The binder covers two neighboring surfaces of an Arm DNA-binding domain-containing protein from Xanthomonas cassavae: a largely hydrophobic helical face, and a set of strands and loops rich in lysine and arginine.

Target sequence: MGLITDAKARSLSPGGQAVPHGVITGLTLHPSPSQKGQGKWVLRYVSPATGKRRNAGLGAYPEVGIALAGKLAREMREQIAGGQDPLEVKAADHAKPKTPTFQEAAELLHAELRKL

The starting design is a 93-residue minibinder: SEKEENKAKFAKFKAIYATGMELLKAIKKHPELRKYLNLLRNALDEEKDEFMEAFPTEEDDFDPDMSPEERREAIEIKKYFDELEILADEIAQ

A model of the two together, with the target as the first chain:
């Protein structure tokens, strides 16, 4: 079983079973539940800090293509090999976003609904 | 305890599902609210990502510290997030 092709990725049934990238261990493409030809890249790994299994999201297919997903996963594997948990590094590197939380979005929409 | 924390997290995500469904249905019903669809979709996607990081639900990636009941609840909540995404995509068409 080798590297997934774009033909294979685009053919996956919405909501279907995740399929391996084919080259990077633990890297899978999870089909969108609604839109054929779209999905999310997820890397499964064992945290070197806690010993627990974790899932790291690497972005959406096709925006993150097959080759880029492999590159990103390989970089995370290097972090893991160096003793770092990629999700802890990602959290530490985030600038505080200005995007609304779910609670803030809900409050905004409820306020707009009251105007109607 | 960890079990009490997990129950609180499950309750949080169930509440997000209920509110998200309410708000998506309101956007579908009221065309003047369609401009808020992507804001709500993005917020829900961030909550789904937090859920997936906390509770892996794939059959071959189970967390041995989770009870069978916790696993069933996590699988149910993943289905809830999938339903939200499906409705948001229908509205966006």
């Amino acid at each position: 079983m080798g590297l997934i092709t774009d033909a294979k990725a685009r053919s996956l049934s919405p909501g279907g079973q995740a399929v391996p990238h084919g080259v990077i261990t633990g890297l899978t493409l999870h089909p969108s539940p609604s839109q054929k030809g779209q999905g999310k890249w997820v890397l499964r790994y064992v945290s070197p800090a806690t010993g627990k299994r974790r899932n790291a999201g690497l972005g959406a297919y096709p925006e993150v293509g097959i080759a880029l997903a492999g590159k990103l996963a390989r970089e995370m594997r290097e972090q893991i090999a160096g003793g770092q948990d990629p999700l802890e590094v990602k959290a530490a590197d985030h600038a505080k976003p200005k995007t609304p939380t779910f609670q803030e979005a809900a409050e905004l929409l409820h306020a707009e609904l009251r105007k109607l | 305890s960890e079990k009490e924390e997990n129950k609180a997290k499950f309750a949080k995500f169930k509440a997000i599902y209920a509110t998200g469904m309410e708000l998506l249905k309101a956007i579908k019903k009221h065309p003047e609210l369609r401009k808020y669809l992507n804001l709500l979709r993005n917020a829900l996607d961030e909550e789904k990502d937090e859920f997936m990081e906390a509770f892996p639900t794939e059959e071959d990636d189970f967390d041995p510290d989770m009870s069978p009941e916790e696993r069933r609840e996590a699988i149910e909540i993943k289905k809830y997030f999938d339903e939200l995404e499906i409705l948001a995509d229908e509205i966006a068409q």

All structures and effects on binding here come from a computer model's assessment of the interface, not from measurement. Mutations are always in the binder, and each variant is built on and compared with the best design so far, initially the starting design.

## Variant 1

Q: Binder Tyr36, in helix 2, rests on target Leu108, Leu109 and Glu112, while Asp82, in helix 3, meets target Pro33. What does Y36I + D82I do?

A: It is predicted to impair binding severely, and the model cannot place the binder reliably. Isoleucine may lack tyrosine's reach across the target helix, though either mutation could be responsible.

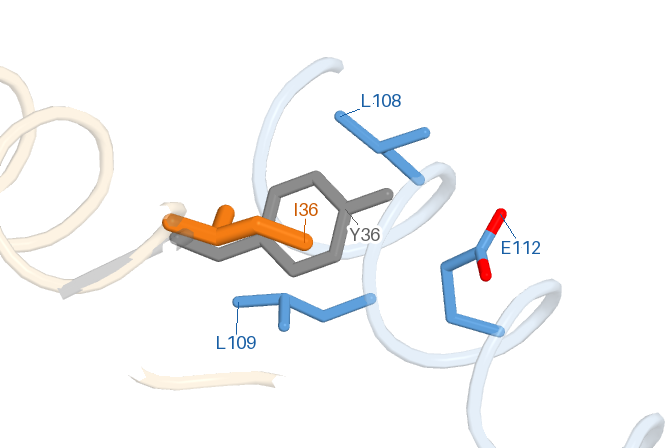
Y36I overlaid on the earlier pose near target Leu108, Leu109 and Glu112, with the old side chain gray, the new orange and target residues blue. Throughout, dashed lines are the polar contacts of just the one model drawn; only those that persist from model to model count as bonds in the text.

## Variant 2

Q: Binder His30 touches target Leu116, Leu39 lies against target Pro100 and Ala105, and loop residue Asp60 grazes target Arg44 and Arg53. How does H30N + L39A + D60Y fare?

A: Predicted binding is essentially unchanged. Asn30 keeps its contact, Ala39 only brushes target Pro100, and Tyr60 makes glancing contacts. Leu39's bulk seems dispensable.

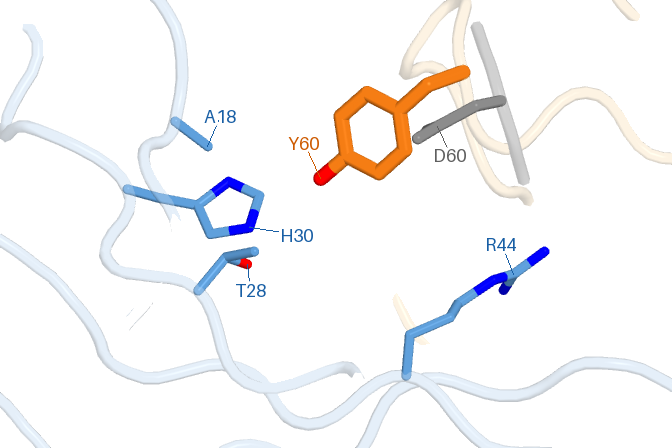
D60Y with target Ala18, Thr28, His30 and Arg44.

## Variant 3

Q: Binder Leu40 sits against target Phe102 and Leu109, loop residue Pro56 grazes target Asn55, and Ile86 contacts target Pro33. What about L40S + P56Y + I86N?

A: The variant scores far below the starting design, with no dependable binding pose. Replacing two hydrophobic contacts with polar side chains is a plausible cause.

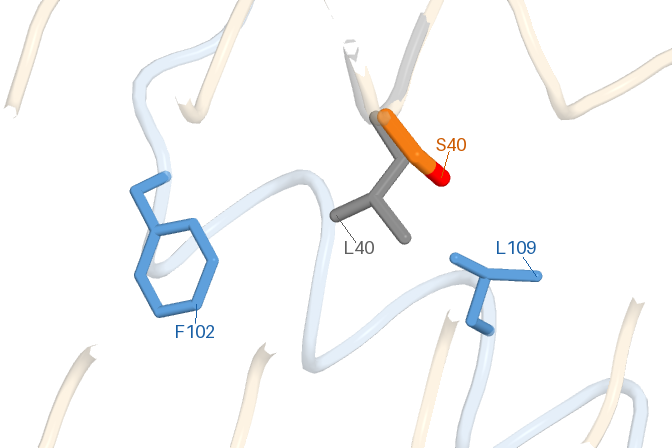
L40S overlaid on the earlier pose near target Phe102 and Leu109.

## Variant 4

Q: In helix 2, binder Leu39 contacts target Pro100 and Ala105, and Glu53 contacts target Leu87. What follows from L39F + E53V?

A: Predicted binding is weaker. Both positions keep their partners, and Phe39 even adds target Leu108, so the contacts do not explain the decline.

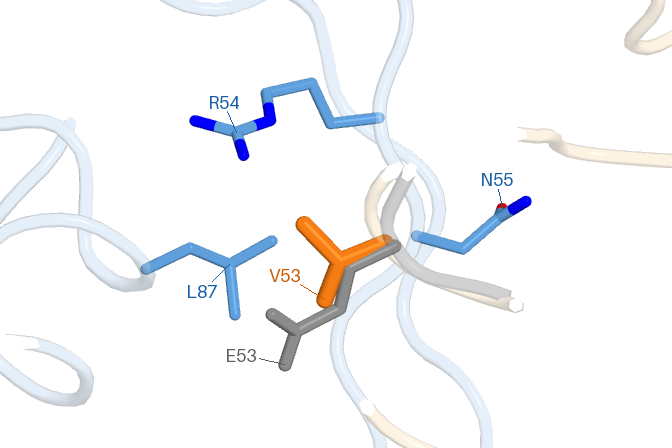
E53V with target Arg54, Asn55 and Leu87.

## Variant 5

Q: Binder Glu22 hydrogen-bonds to target His110, Ala26 touches target Leu113, and Met52 brushes target Asn55. How does E22S + A26E + M52Q compare?

A: It is predicted to bind about as well. Ser22 loses its bond, Glu26 keeps its contact, and Gln52 gains a backbone hydrogen bond to target Asn55. These changes may be minor or may cancel.

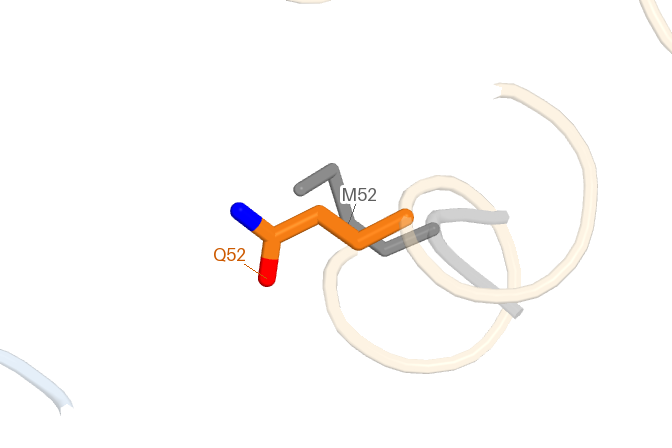
M52Q, with no target residue close enough to draw.

## Variant 6

Q: Binder Asp45 forms a salt bridge with target Lys40, and Glu85 leans on target Pro33. What happens with D45F + E85F?

A: The computed effect is neutral, although the binder shifts. Phe45 now meets target Pro33, Phe85 has no lasting partner, and binder Glu53, Asp61 and Asp82 lose contacts. The salt bridge appears replaceable.

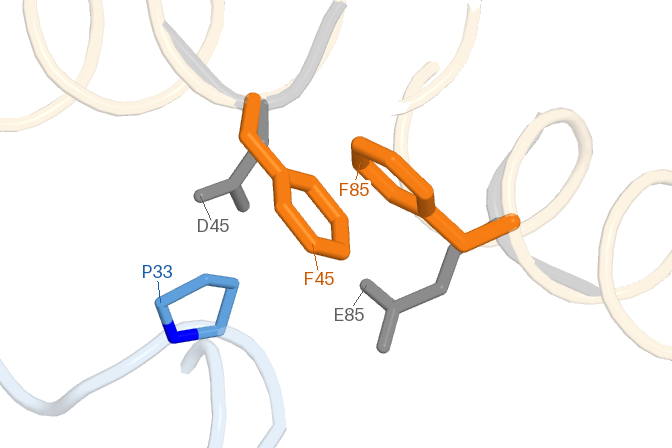
E85F and D45F near target Pro33, with the old binder overlaid on the new pose.

## Variant 7

Q: In the long loop, binder Pro56 skims target Asn55, and Asp65 pairs with target Lys52. What does P56L + D65G bring?

A: It is predicted to improve binding and becomes the best design so far. Leu56 settles against target Arg44, and binder Met52 and Glu53 gain strand contacts, although both salt bridges to target Lys52 and some other contacts disappear. Removing proline's rigid ring may help the loop fit the strands.

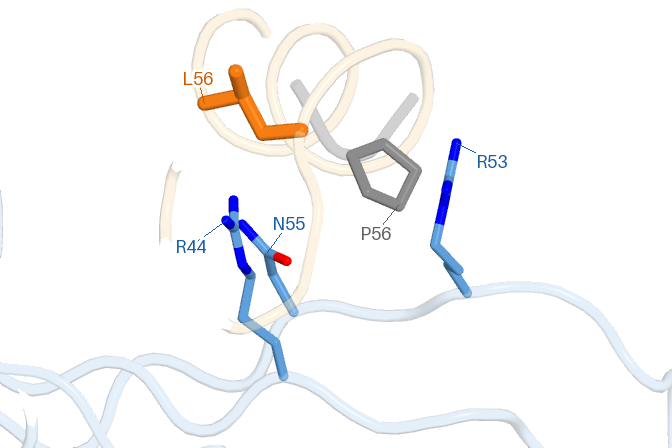
P56L with target Arg44, Arg53 and Asn55.

## Variant 8

Q: Binder Lys9, in helix 1, has no regular target partner, while Glu32, in helix 2, touches target Leu116. What is the effect of K9E + E32Q?

A: Predicted binding is much stronger, and both mutations are carried forward. Neither position changes partners, so local contacts offer no explanation. Elsewhere, binder Glu2 regains its salt bridge to target Lys52, and Met52 and Glu53 trade their recently gained contacts for backbone hydrogen bonds with target Asn55.

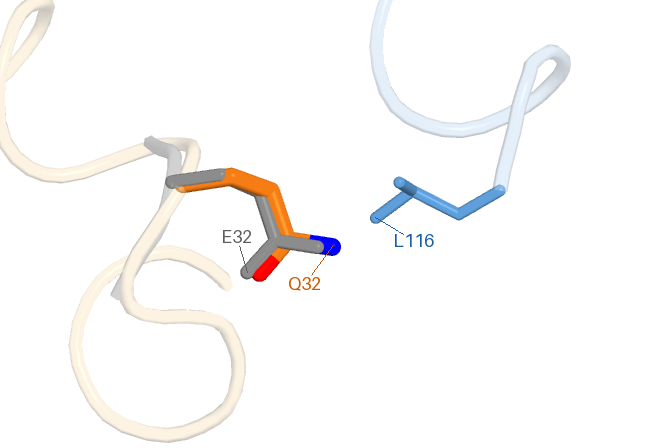
E32Q near target Leu116, with the old binder overlaid on the new pose.

## Variant 9

Q: Binder Glu46 grazes target Thr99. Leu56 now nestles against target His30, Val42 and Asn55, with backbone hydrogen bonds to Arg44 and Asn55. How does E46P + L56P do?

A: It is computed to be strongly unfavorable. Pro56 holds no steady contact, Pro46 merely brushes target Lys40, and binder Glu53 loses its backbone pairing. Proline cannot donate a backbone hydrogen bond and may also distort helix 2 at position 46.

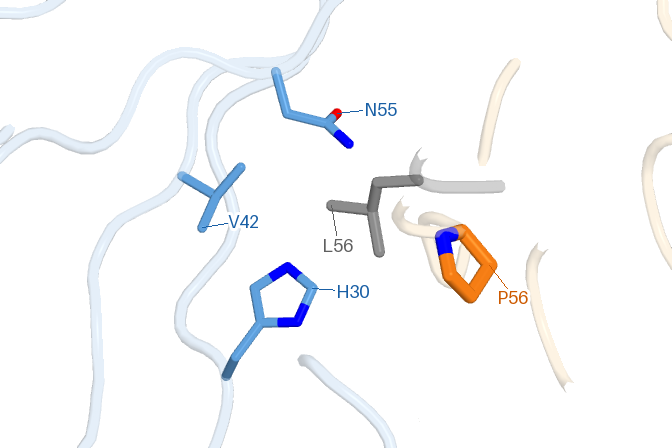
L56P with target His30, Val42 and Asn55.

## Variant 10

Q: Binder His30 rests on target Leu116, and Asp49 makes a salt bridge with target Lys40. Where does H30K + D49Q land?

A: It scores level with the best design so far. Lys30 reaches target Leu113 as well as Leu116, while Gln49 gives up the salt bridge, suggesting that this charge pair is not essential.

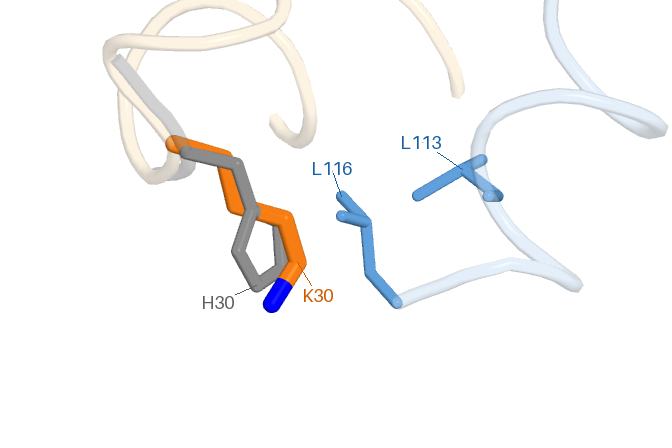
H30K with target Leu113 and Leu116.

## Variant 11

Q: Binder Glu46 skims target Thr99, while Glu53 bonds backbone to backbone with target Asn55 and touches Leu87. What comes of E46L + E53F?

A: The variant is predicted to bind far worse. Leu46 packs against target Thr99 and Phe53 against target Arg54 and Leu87, but the hydrogen bonds at position 53 vanish, along with several Leu56 contacts. The bulky ring may push this segment away from the strands.

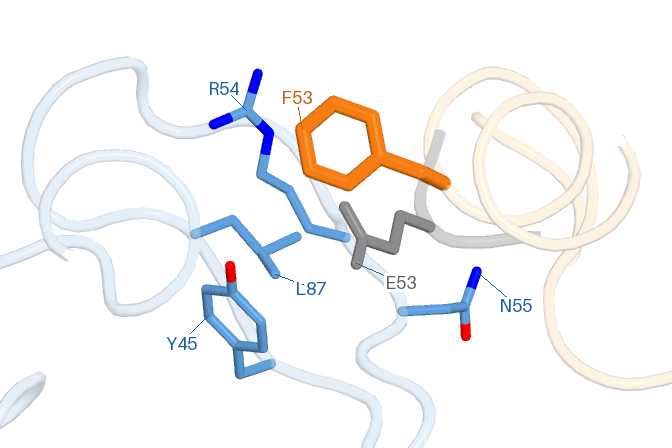
E53F with target Tyr45, Arg54, Asn55 and Leu87.

## Variant 12

Q: Binder Leu33 lies against target Leu113 and Leu116, and Glu85 against target Pro33. What does L33Y + E85Y do?

A: Predicted binding is much weaker, and no reliable pose emerges. Position 85 accepted an aromatic ring in variant 6, so crowding by Tyr33 is the likelier, though unproven, cause.

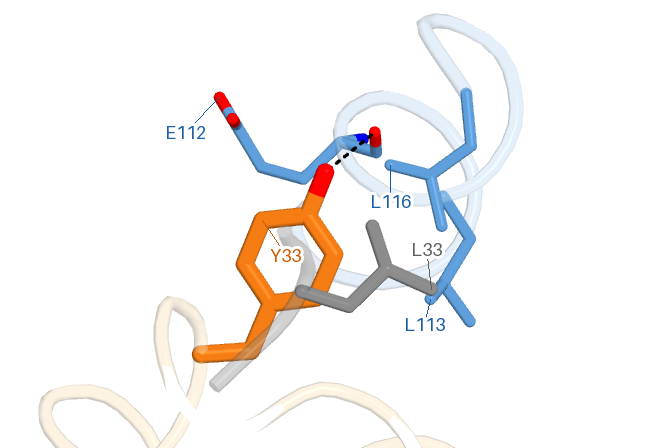
L33Y with target Glu112, Leu113 and Leu116.

## Variant 13

Q: Binder Leu39 covers target Pro100 and Ala105, Leu40 covers target Phe102 and Leu109, and Glu46 grazes target Thr99. How about L39K + L40R + E46A?

A: This is predicted to impair binding greatly, leaving the binder's placement uncertain. Burying two positive charges against a hydrophobic face is probably costly.

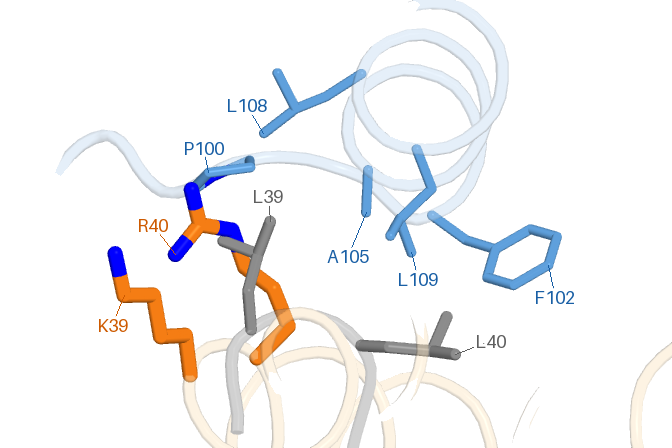
L40R and L39K overlaid on the earlier pose near target Pro100, Phe102, Ala105 and Leu109.

## Variant 14

Q: Binder Glu47 leans on target Phe102, and Leu56 on target His30, Val42 and Asn55. What results from E47D + L56I?

A: It scores far below the best design so far. The shorter Asp47 hardly reaches target Phe102, and Ile56 touches only target Arg44, without leucine's backbone hydrogen bonds. Isoleucine branches closer to the backbone, which may spoil the fit.

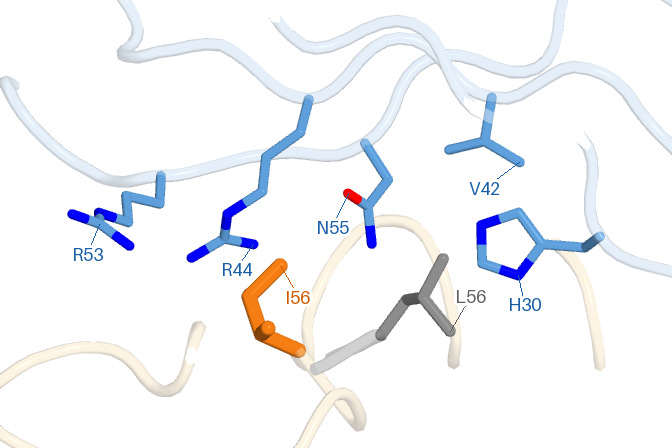
L56I with target His30, Val42, Arg44 and Asn55.

## Variant 15

Q: Binder Tyr36 spans target Leu108, Leu109 and Glu112, Leu56 sits on the target strands, and Glu85 meets target Pro33. How does Y36D + L56I + E85Y compare?

A: It is computed to be highly unfavorable. Asp36 retains only target Leu109, Ile56 and Tyr85 make faint contacts, and salt bridges to target Lys52 and Arg44 disappear. Poorer packing on both surfaces probably contributes.

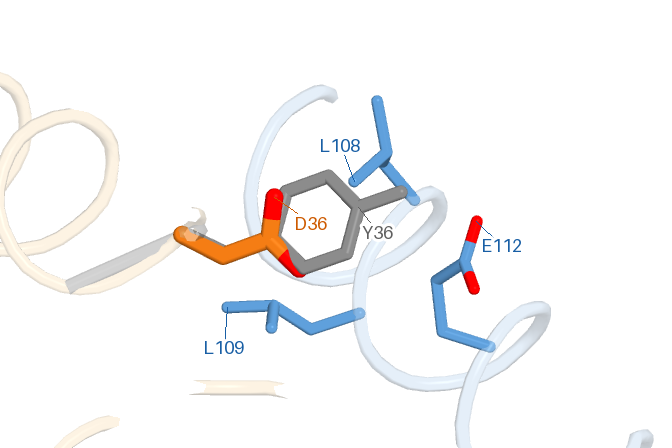
Y36D near target Leu108, Leu109 and Glu112, with the old binder overlaid on the new pose.

## Variant 16

Q: Binder Glu50 has no stable partner, Ala54 brushes target Arg53 and Asn55, and loop residue Phe62 makes a backbone hydrogen bond to target Arg53. What about E50K + A54E + F62L?

A: The variant is predicted to bind better, and all three mutations are kept. Glu54, in helix 2, forms a salt bridge with target Arg54. Lys50 and Leu62 make no steady contact, and binder Leu56 loses its hydrogen bond to target Asn55. The new charge pair is a plausible reason, though it is not tested alone.

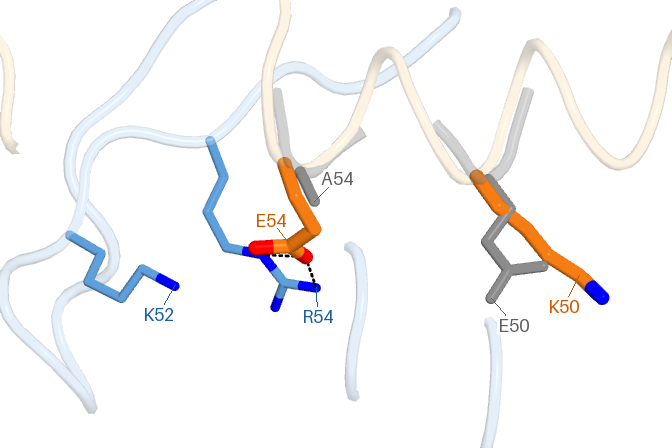
A54E and E50K with target Lys52 and Arg54.

## Variant 17

Q: Binder Ile16, in helix 1, contacts target Phe102, and Gln32 contacts target Leu116. What follows from I16V + Q32N?

A: Predicted binding holds steady. Val16 still reaches target Phe102, while Asn32 only skims target Leu116. Both positions seem to tolerate a shorter side chain.

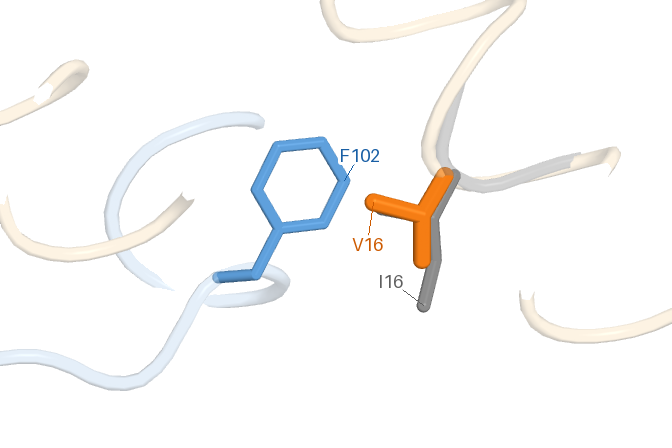
I16V with target Phe102.

## Variant 18

Q: Binder Tyr36 lies across target Leu108, Leu109 and Glu112, and Leu56 across target His30, Val42 and Asn55. How does Y36L + L56R fare?

A: It is predicted to bind much worse. Leu36 misses target Leu108, and Arg56 trades leucine's contacts for a place beside target Arg44. Repulsion between the arginines may compound the lost packing.

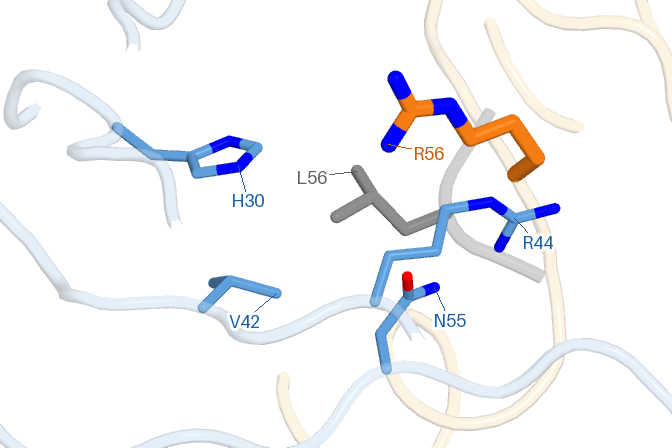
L56R with target His30, Val42, Arg44 and Asn55.

## Variant 19

Q: Binder Glu22 hydrogen-bonds to target His110, and Glu46 brushes target Thr99. What does E22I + E46V do?

A: Predicted binding stays about the same, though neither new residue holds a target contact. As in variant 5, the bond to target His110 appears optional.

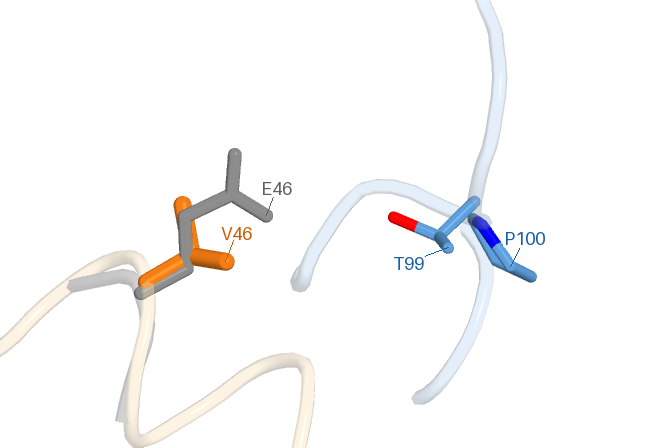
E46V with target Thr99 and Pro100.

## What this target wants

The best design overall is variant 16, carrying K9E + E32Q + E50K + A54E + P56L + F62L + D65G. It scores far above the start, with a confidently modelled interface.

Final sequence: SEKEENKAEFAKFKAIYATGMELLKAIKKHPQLRKYLNLLRNALDEEKDKFMEEFLTEEDDLDPGMSPEERREAIEIKKYFDELEILADEIAQ

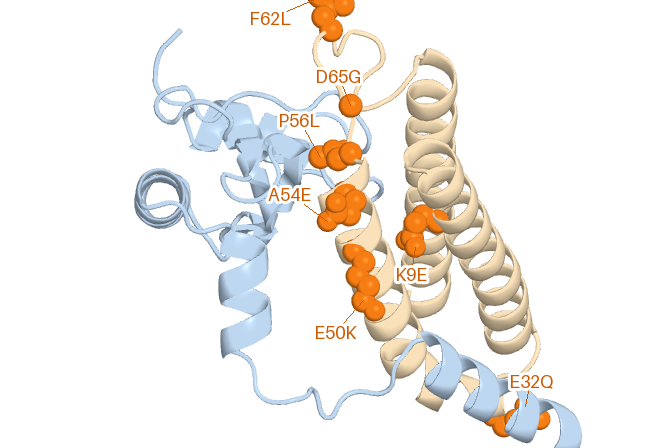
The final complex, with the target pale blue, the binder pale orange and side chains that differ from the start as orange spheres.

Every variant combines mutations, so preferences at single positions are inferences. On the helical face, the predictions favor hydrophobic cover for target Phe102, Leu109 and Leu113. Binder Leu33, Tyr36 and Leu40 look most important, alongside the untested Leu23, Ile27, Ala43 and Leu44. Binder positions 16, 22, 26 and 30 appear more forgiving.

On the strands, the predictions favor binder Leu56 against target His30 and Val42, and Glu53 with its backbone paired to target Asn55. Acidic side chains suit the target's arginines: binder Glu54, Asp61 and Asp63 pair with Arg54, Arg44 and Arg53, respectively. Binder Glu9 and Gln32 are worth keeping together, although their predicted benefit is unexplained.

The predictions argue against polar or charged side chains at binder position 40, smaller ones at 36, a bulky ring at 33 or 53, and proline, isoleucine or arginine in place of Leu56.